Researcher: The target is a bacterial iron-sulfur cluster assembly accessory protein: MNITLTDDAATRLRTLLENEGEDACIRIRETKIGAACKARIVLVLSIDEREDEDVEEEAGALPFVINSDLVDQYGEAFSVSLDGMKVPVVVAEG

The starting antibody Fv, with VH and VL each numbered sequentially, is: VH: EVQLVESGGGLVQPGGSLRLSCAASGFTFSDYEMHWVRQAPGKGLEWVASIEPSDGDTYYADSVKGRFTISADTSKNTAYLQMNSLRAEDTAVYYCARSNEEQPSGFYYWGQGTLVTVSS VL: DIQMTQSPSSLSASVGDRVTITCRASQSIDGILAWYQQKPGKAPKLLIYSYYFLISGVPSRFSGSRSGTDFTLTISSLQPEDFATYYCQQYSIYPYTFGQGTKVEIK

Structure prediction before any mutation:
Amino acid sequence: MNITLTDDAATRLRTLLENEGEDACIRIRETKIGAACKARIVLVLSIDEREDEDVEEEAGALPFVINSDLVDQYGEAFSVSLDGMKVPVVVAEG
Amino acid sequence: EVQLVESGGGLVQPGGSLRLSCAASGFTFSDYEMHWVRQAPGKGLEWVASIEPSDGDTYYADSVKGRFTISADTSKNTAYLQMNSLRAEDTAVYYCARSNEEQPSGFYYWGQGTLVTVSS
Amino acid sequence: DIQMTQSPSSLSASVGDRVTITCRASQSIDGILAWYQQKPGKAPKLLIYSYYFLISGVPSRFSGSRSGTDFTLTISSLQPEDFATYYCQQYSIYPYTFGQGTKVEIK
């Protein structure tokens, strides 16, 4: 897994993790949003603990995890940055 | 600078109609989801309606389905809420809000609100 | 439809107190939850999105957490400007729904 992480996103995420236990990681995962019959699948960041089937990568001294099935689905390359509202976002490059 | 300005609120009798406007500036209107949220006096927030820019689809709370219609005019950068068959329980401050369609982030920008009073 | 049950409805606290507000979803919303602060006569202000991530400019004393369908907003050391009403909102599946609100008052 390869995480391209911008410096400003790293700073924001590091600050967020300071309030968590030492086992906390940043998870890349899927979620569904919208109407049940037209839901979009999007990638989001969440805070989670490492699980057995995770692939782990350190970027900007931050622990990132993703389920190995999603790496098979989206590839190994992801970009993490801030959007125009300074919100951390993730995109598969893959 | 992103701004949302609601207008069109006022006093209306039960069974009447009113159209609210949400004038937007500082962004390309068609790229974002637009929402109406209302708050009855002394009460909490209630989602009312949304319009998605990608296909123009609209969604409504059960309490307003069949009576309210959300729409957008991209040439005027304005969203609308047409309210028909108004009831006393529709009395509220109505806010318009914007969210990001591509990355779910909640309702980041809000207008100042416009008051609708439904009373005899 | 997804109900958001927020507790408490109100609380009294002193400056410097640790305050927690809880919101429970009636079914999975996959962490797609926002927290808002609202002061009288003002529009709501987004504090936290996706249950955890602070909006730029929101003080670091605010934090969000999740256990399953239970979500918590924490203010680690309450400040005078934090006396307000707080709302949770799911924005995963239409119809979007808010909790009923929690008023935080001076003790």
């Amino acid at each position: 897994m390869n995480i391209t992480l911008t410096d400003d996103a790293a700073t924001r995420l590091r600050t967020l993790l300071e309030n968590e236990g030492e086992d906390a990681c940043i998870r890349i995962r899927e979620t569904k949003i919208g109407a049940a019959c037209k839901a979009r699948i999007v990638l989001v960041l969440s805070i989670d603990e490492r699980e057995d089937e995770d692939v782990e990568e350190e970027a900007g001294a931050l622990p990132f995890v993703i389920n190995s099935d999603l790496v098979d689905q989206y590839g190994e390359a992801f970009s993490v940055s801030l959007d125009g509202m300074k919100v951390p976002v993730v995109v598969a490059e893959g | 600078e992103v701004q949302l300005v609601e207008s069109g609120g006022g006093l209306v009798q039960p069974g009447g109609s009113l159209r609210l406007s949400c004038a937007a500036s500082g962004f390309t209107f068609s790229d974002y989801e637009m929402h109406w949220v209302r708050q009855a006096p002394g009460k909490g927030l209630e989602w009312v309606a949304s319009i998605e820019p990608s296909d123009g689809d609209t969604y409504y709370a059960d309490s307003v389905k069949g009576r309210f219609t959300i729409s957008a005019d991209t040439s005027k950068n304005t969203a609308y809420l047409q309210m028909n068959s108004l009831r006393a329980e529709d009395t509220a401050v109505y806010y318009c809000a914007r969210s990001n369609e591509e990355q779910p982030s909640g309702f980041y920008y809000w207008g100042q609100g416009t008051l609708v009073t439904v009373s005899s | 439809d997804i109900q958001m049950t927020q507790s408490p409805s109100s609380l009294s606290a002193s400056v410097g107190d640790r305050v927690t507000i809880t919101c429970r979803a009636s079914q999975s919303i996959d962490g797609i939850l926002a927290w808002y602060q609202q002061k009288p006569g003002k529009a709501p202000k987004l504090l936290i999105y996706s249950y955890y991530f602070l909006i730029s400019g929101v003080p670091s004393r605010f934090s969000g957490s999740r256990s399953g369908t239970d979500f918590t907003l924490t203010i680690s050391s309450l400040q005078p400007e934090d006396f307000a009403t707080y709302y949770c909102q799911q924005y995963s599946i239409y119809p979007y729904t808010f909790g009923q609100g929690t008023k935080v008052e001076i003790k």

Modeller: All structures and binding outcomes here are computed predictions, not measurements.

Researcher: The first candidate is VH P104Y, in CDR-H3. The proline rests against target I33, V42 and V44. What does tyrosine do?

Modeller: It underperforms the starting design in silico. The tyrosine cannot be placed reliably, so its contacts are unknown. Possibly these hydrophobic strand residues suit a compact ring, or the loop needs proline's rigidity.

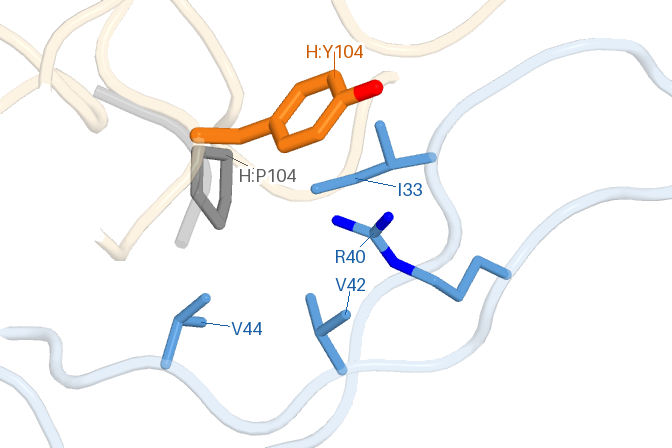
VH P104Y near target I33, R40, V42 and V44, with the old side chain gray, the new one orange and target residues blue. Here and below, any dashes link polar atoms that lie close in one sampled model; the discussion ignores those that don't recur across predictions.

Researcher: In CDR-L2, VL F53 lies against target L16, L45 and S46. What about VL F53V?

Modeller: That is a poorer predicted binder, so the starting sequence remains the working design. No dependable binding arrangement emerges, but valine may be too short to cover the surface the ring reaches.

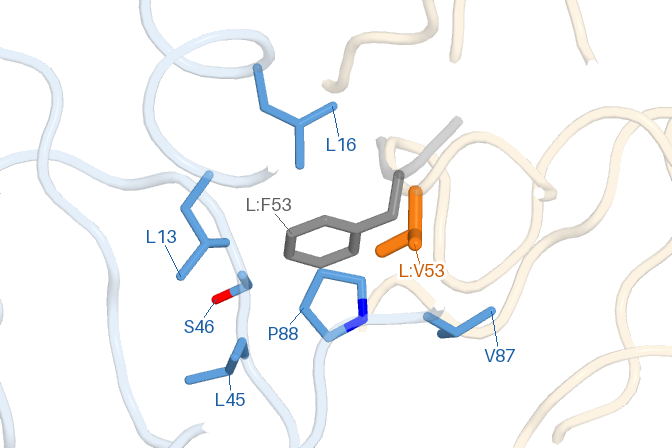
VL F53V with target L13, L16, L45, S46, V87 and P88.

Researcher: VL Y49R changes a framework tyrosine that contacts target V87. How does it fare?

Modeller: It outperforms the start in silico and becomes the working design. Arginine keeps the contact with target V87 and adds a salt bridge to target D83, the likely source of the gain. Nearby, VL F53 trades target L45 and S46 for V87 and P88, VL I55 meets target M85, and VL Y52 stops leaning on target E20.

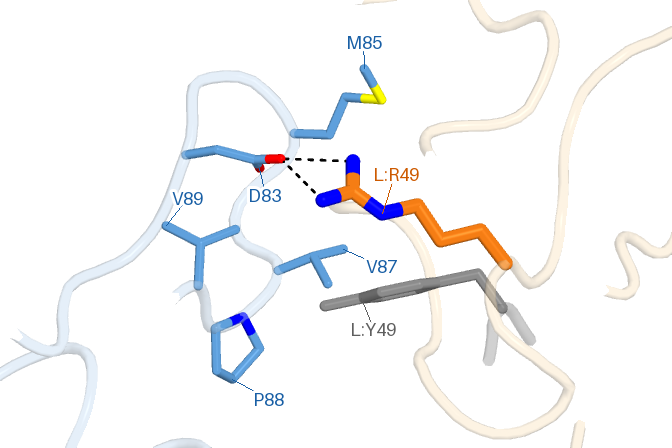
VL Y49R with target D83, M85, V87, P88 and V89.

Researcher: VL I29, in CDR-L1, has no consistent contact with the target. What happens with VL I29D?

Modeller: This is a far better predicted binder, and the mutation is carried forward. The aspartate only grazes target T31, but the Fv settles differently. VH N100 reaches target M85, VH Q103 hydrogen-bonds to target R40, and VH E102 approaches target D83. Meanwhile VH E33 and VH E101 release target R40, and VH P104 leaves target V42. The aspartate's own contact does not explain the gain, which may come from the repositioning.

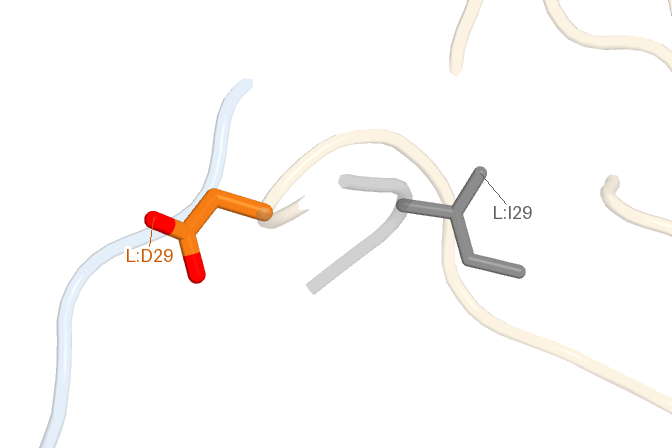
VL I29D, with the old binder laid onto the new pose and no target residue close enough to draw.

Researcher: VH E102, in CDR-H3, now sits near another negative charge, target D83. How does VH E102L compare?

Modeller: It underperforms the working design in silico by a wide margin. Leucine only brushes target R40 and V42. Some contacts form elsewhere, but VH Q103 loses its hydrogen bond to target R40 and VH N100 leaves target M85. The glutamate may help position the loop despite the nearby acid.

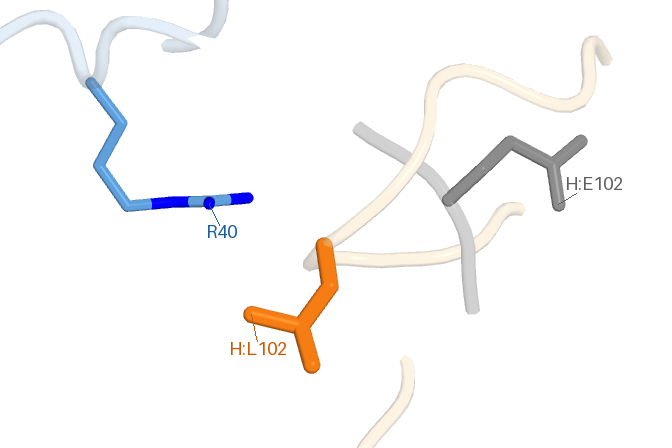
VH E102L with target R40, the old binder laid onto the new pose.

Researcher: In CDR-L3, VL I93 nestles against target K32 and I33. What does VL I93D give?

Modeller: A much poorer predicted binder. Aspartate loses both contacts and just skims target G34, A35 and A36, while the Fv moves and its CDR-H3 contacts rearrange. This site probably rewards nonpolar packing more than a charge complementary to the target lysine.

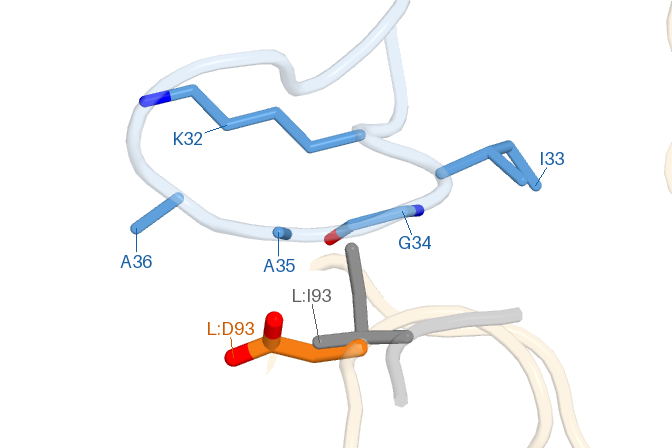
VL I93D with target K32, I33, G34, A35 and A36.

Researcher: VL R49Y restores the original tyrosine where arginine pairs with target D83 and touches target V87. What is the result?

Modeller: In silico, it heavily underperforms the working design. Tyrosine hydrogen-bonds to target D83 and contacts target M85 and V87, but a neutral hydrogen bond apparently cannot replace the salt bridge. Arginine is thus favored both with and without VL I29D.

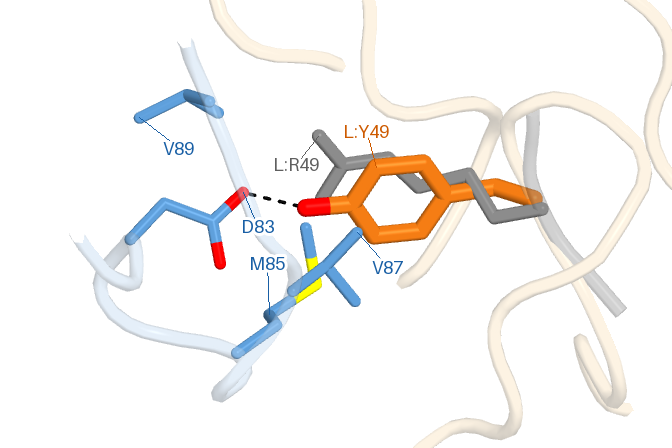
VL R49Y with target D83, M85, V87 and V89.

Researcher: VL Y94, in CDR-L3, lies over target G34 and A35, with a backbone-to-backbone hydrogen bond to that glycine. And VL Y94T?

Modeller: Predicted binding is about the same, and the working design keeps tyrosine. Threonine preserves the backbone bond and the contact with target A35, and adds a hydrogen bond to the backbone of target A36. The main chain may matter more here than the ring.

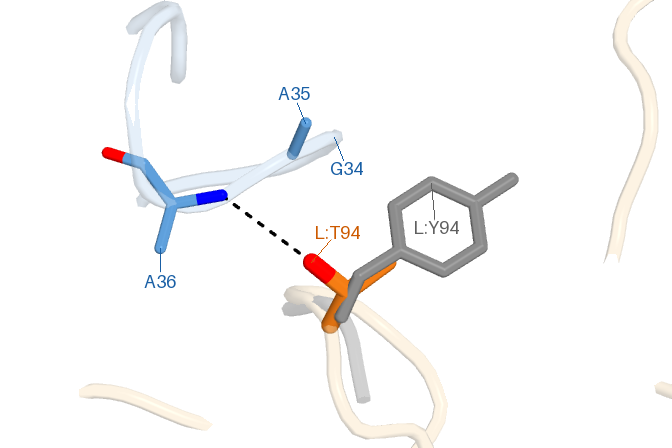
VL Y94T with target G34, A35 and A36.

Researcher: VL I93Y puts an aromatic ring where isoleucine meets target K32 and I33. How does that do?

Modeller: It underperforms the working design in silico. Tyrosine still contacts target K32 but loses target I33, suggesting that extra bulk cannot stand in for isoleucine's shape.

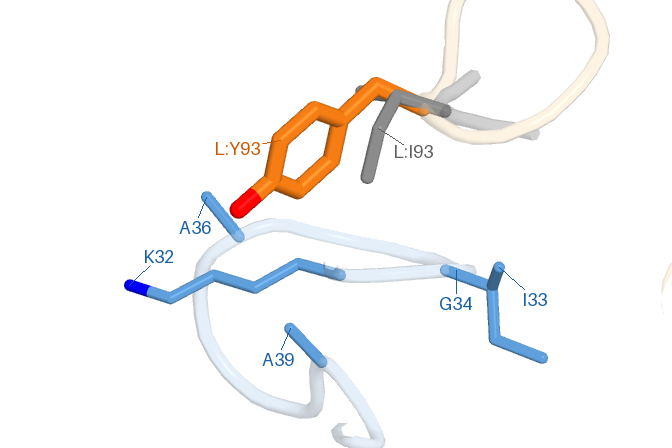
VL I93Y with target K32, I33, G34, A36 and A39.

Researcher: VH Y108, in CDR-H3, sits against target M85. What follows from VH Y108L?

Modeller: The candidate is a poorer predicted binder. Leucine still meets target M85, as VL R49 now does, but VH N100 loses that contact and VH Q103 loses its bond to target R40. The broader ring may suit the methionine better or support the loop.

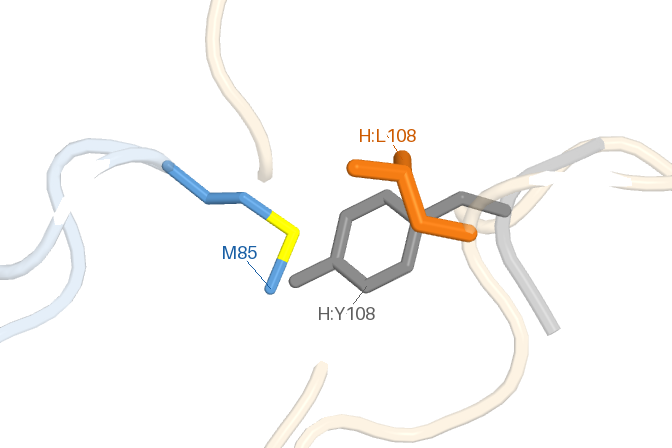
VH Y108L with target M85.

Researcher: VL I93G removes the side chain that touches target K32 and I33. What is predicted?

Modeller: It underperforms sharply in silico. Glycine makes only glancing contact with target G34, and neighboring VL Y94 loses its backbone bond to that residue. Lost packing and a more flexible loop could both contribute.

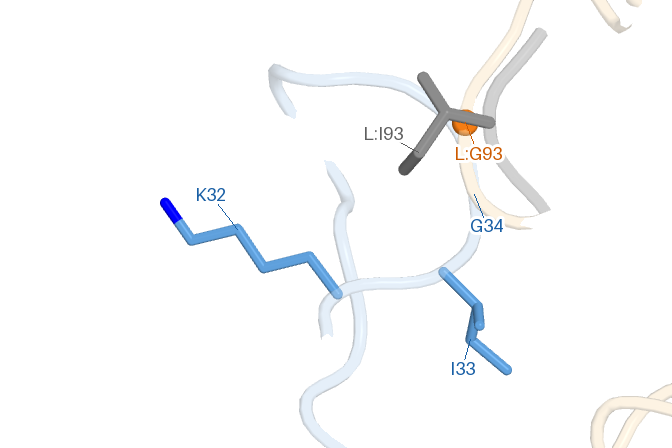
VL I93G with target K32, I33 and G34.

Researcher: VL Y52, in CDR-L2, contacts target L16, S46 and I47 and hydrogen-bonds to that isoleucine's backbone. What about VL Y52K?

Modeller: It comes out roughly level in silico, so tyrosine stays. Lysine retains target L16 and forms a salt bridge with target E20. The Fv also repositions, with VH E33 and VH E52 forming salt bridges to target R40 as VH Q103 lets go of it. Gains and losses seem to cancel.

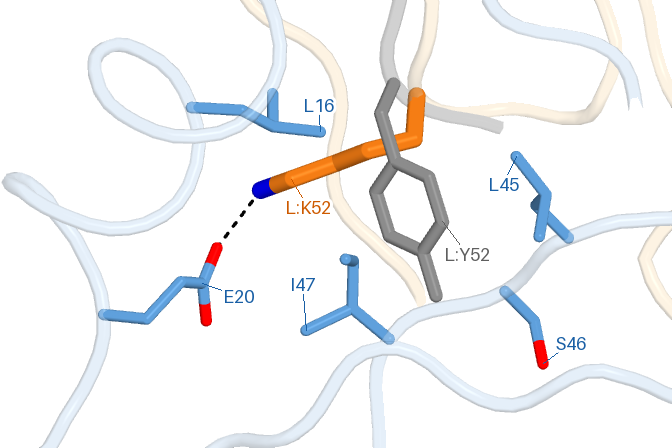
VL Y52K with target L16, E20, L45, S46 and I47.

Researcher: In the same loop, the backbone of VL L54 hydrogen-bonds to target R12, on a helix. How does VL L54P fare?

Modeller: It is a better predicted binder and becomes the working design. The bond to target R12 persists, VL I55 gains contact with target M85, and VL S56 forms a backbone-to-backbone hydrogen bond with that methionine. Proline plausibly holds the loop in a shape that presents these neighbors well.

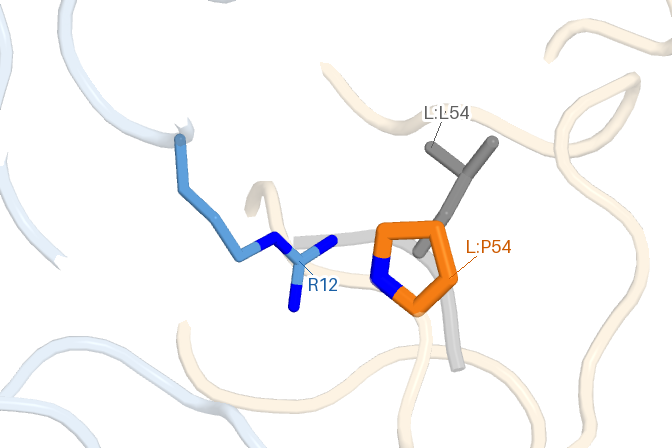
VL L54P with target R12.

Researcher: On that design, VL I93 still touches target K32 and I33. What does VL I93S do?

Modeller: It makes a far poorer predicted binder. Serine scarcely reaches target G34, and VL S92 also loses contact with target I33. A small polar group probably cannot supply the packing that isoleucine does.

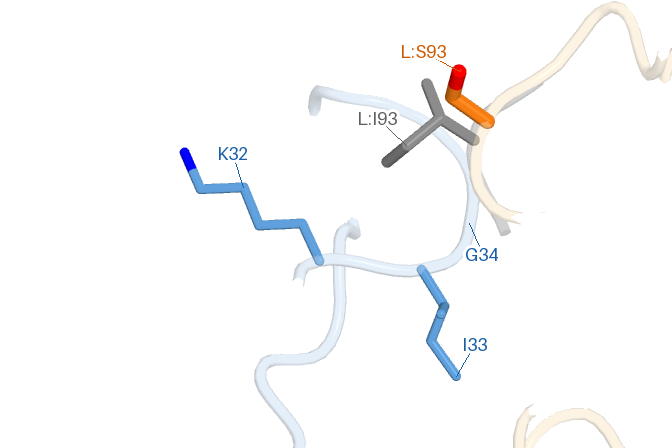
VL I93S with target K32, I33 and G34.

Researcher: VH E102A shortens and neutralizes the glutamate near target D83. How does it compare?

Modeller: It underperforms the working design in silico. Alanine makes faint contact with target R40, and the bond from VH Q103 to that arginine disappears, as it does with leucine. Both mutations fit an indirect role for the glutamate in arranging CDR-H3.

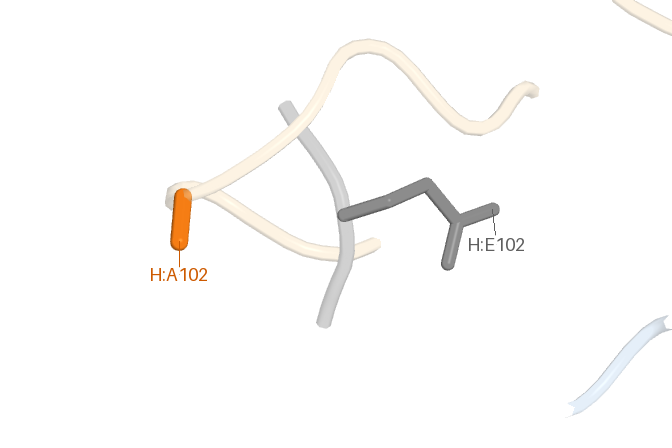
VH E102A, with the old binder laid onto the new pose and no target residue close enough to draw.

Researcher: VL F53 now lies among target L13, L16, V87 and P88. What happens with VL F53L?

Modeller: The result is a much poorer predicted binder. Leucine keeps target V87 and P88 but loses both helix leucines. Nearby contacts rearrange, with VL Y51 releasing target R29 and VL I55 leaving target M85. Phenylalanine's ring likely spans helix and strand in a way smaller aliphatic side chains cannot.

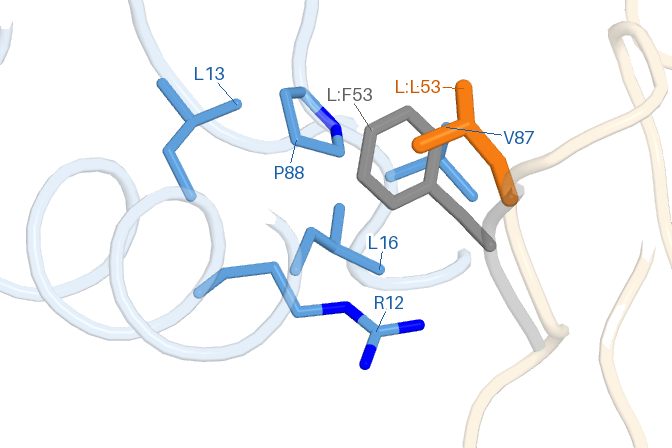
VL F53L with target R12, L13, L16, V87 and P88.

Researcher: Which design comes out best overall?

Modeller: The one carrying VL I29D, VL Y49R and VL L54P, a far better predicted binder than the start: VH: EVQLVESGGGLVQPGGSLRLSCAASGFTFSDYEMHWVRQAPGKGLEWVASIEPSDGDTYYADSVKGRFTISADTSKNTAYLQMNSLRAEDTAVYYCARSNEEQPSGFYYWGQGTLVTVSS VL: DIQMTQSPSSLSASVGDRVTITCRASQSDDGILAWYQQKPGKAPKLLIRSYYFPISGVPSRFSGSRSGTDFTLTISSLQPEDFATYYCQQYSIYPYTFGQGTKVEIK

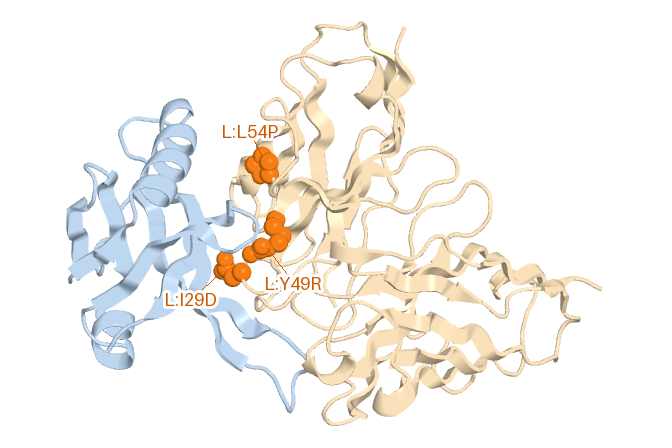
The whole final complex, with the target pale blue, the binder pale orange and side chains that differ from the start as orange spheres.

Researcher: What does this target want from a binder?

Modeller: The predictions favor well-fitted hydrophobic side chains: phenylalanine at VL 53 against target L13, L16, V87 and P88, isoleucine at VL 93 against target K32 and I33, proline at VH 104 beside target I33, and tyrosine at VH 108 on target M85. They also favor arginine at VL 49, opposite target D83. Aspartate at VL 29 and proline at VL 54 appear to help indirectly, through orientation and loop shape. VH D55 and VH D57 pair with target K38 in both the starting and final designs, though no candidate tests them.

There is predicted room for lysine at VL 52 or threonine at VL 94. The predictions argue against shrinking VL F53 or VH Y108, putting tyrosine at VH 104, or making VL I93 tiny, polar, acidic or aromatic. They also disfavor swapping VH E102 for leucine or alanine, even though it sits near an acid on the target.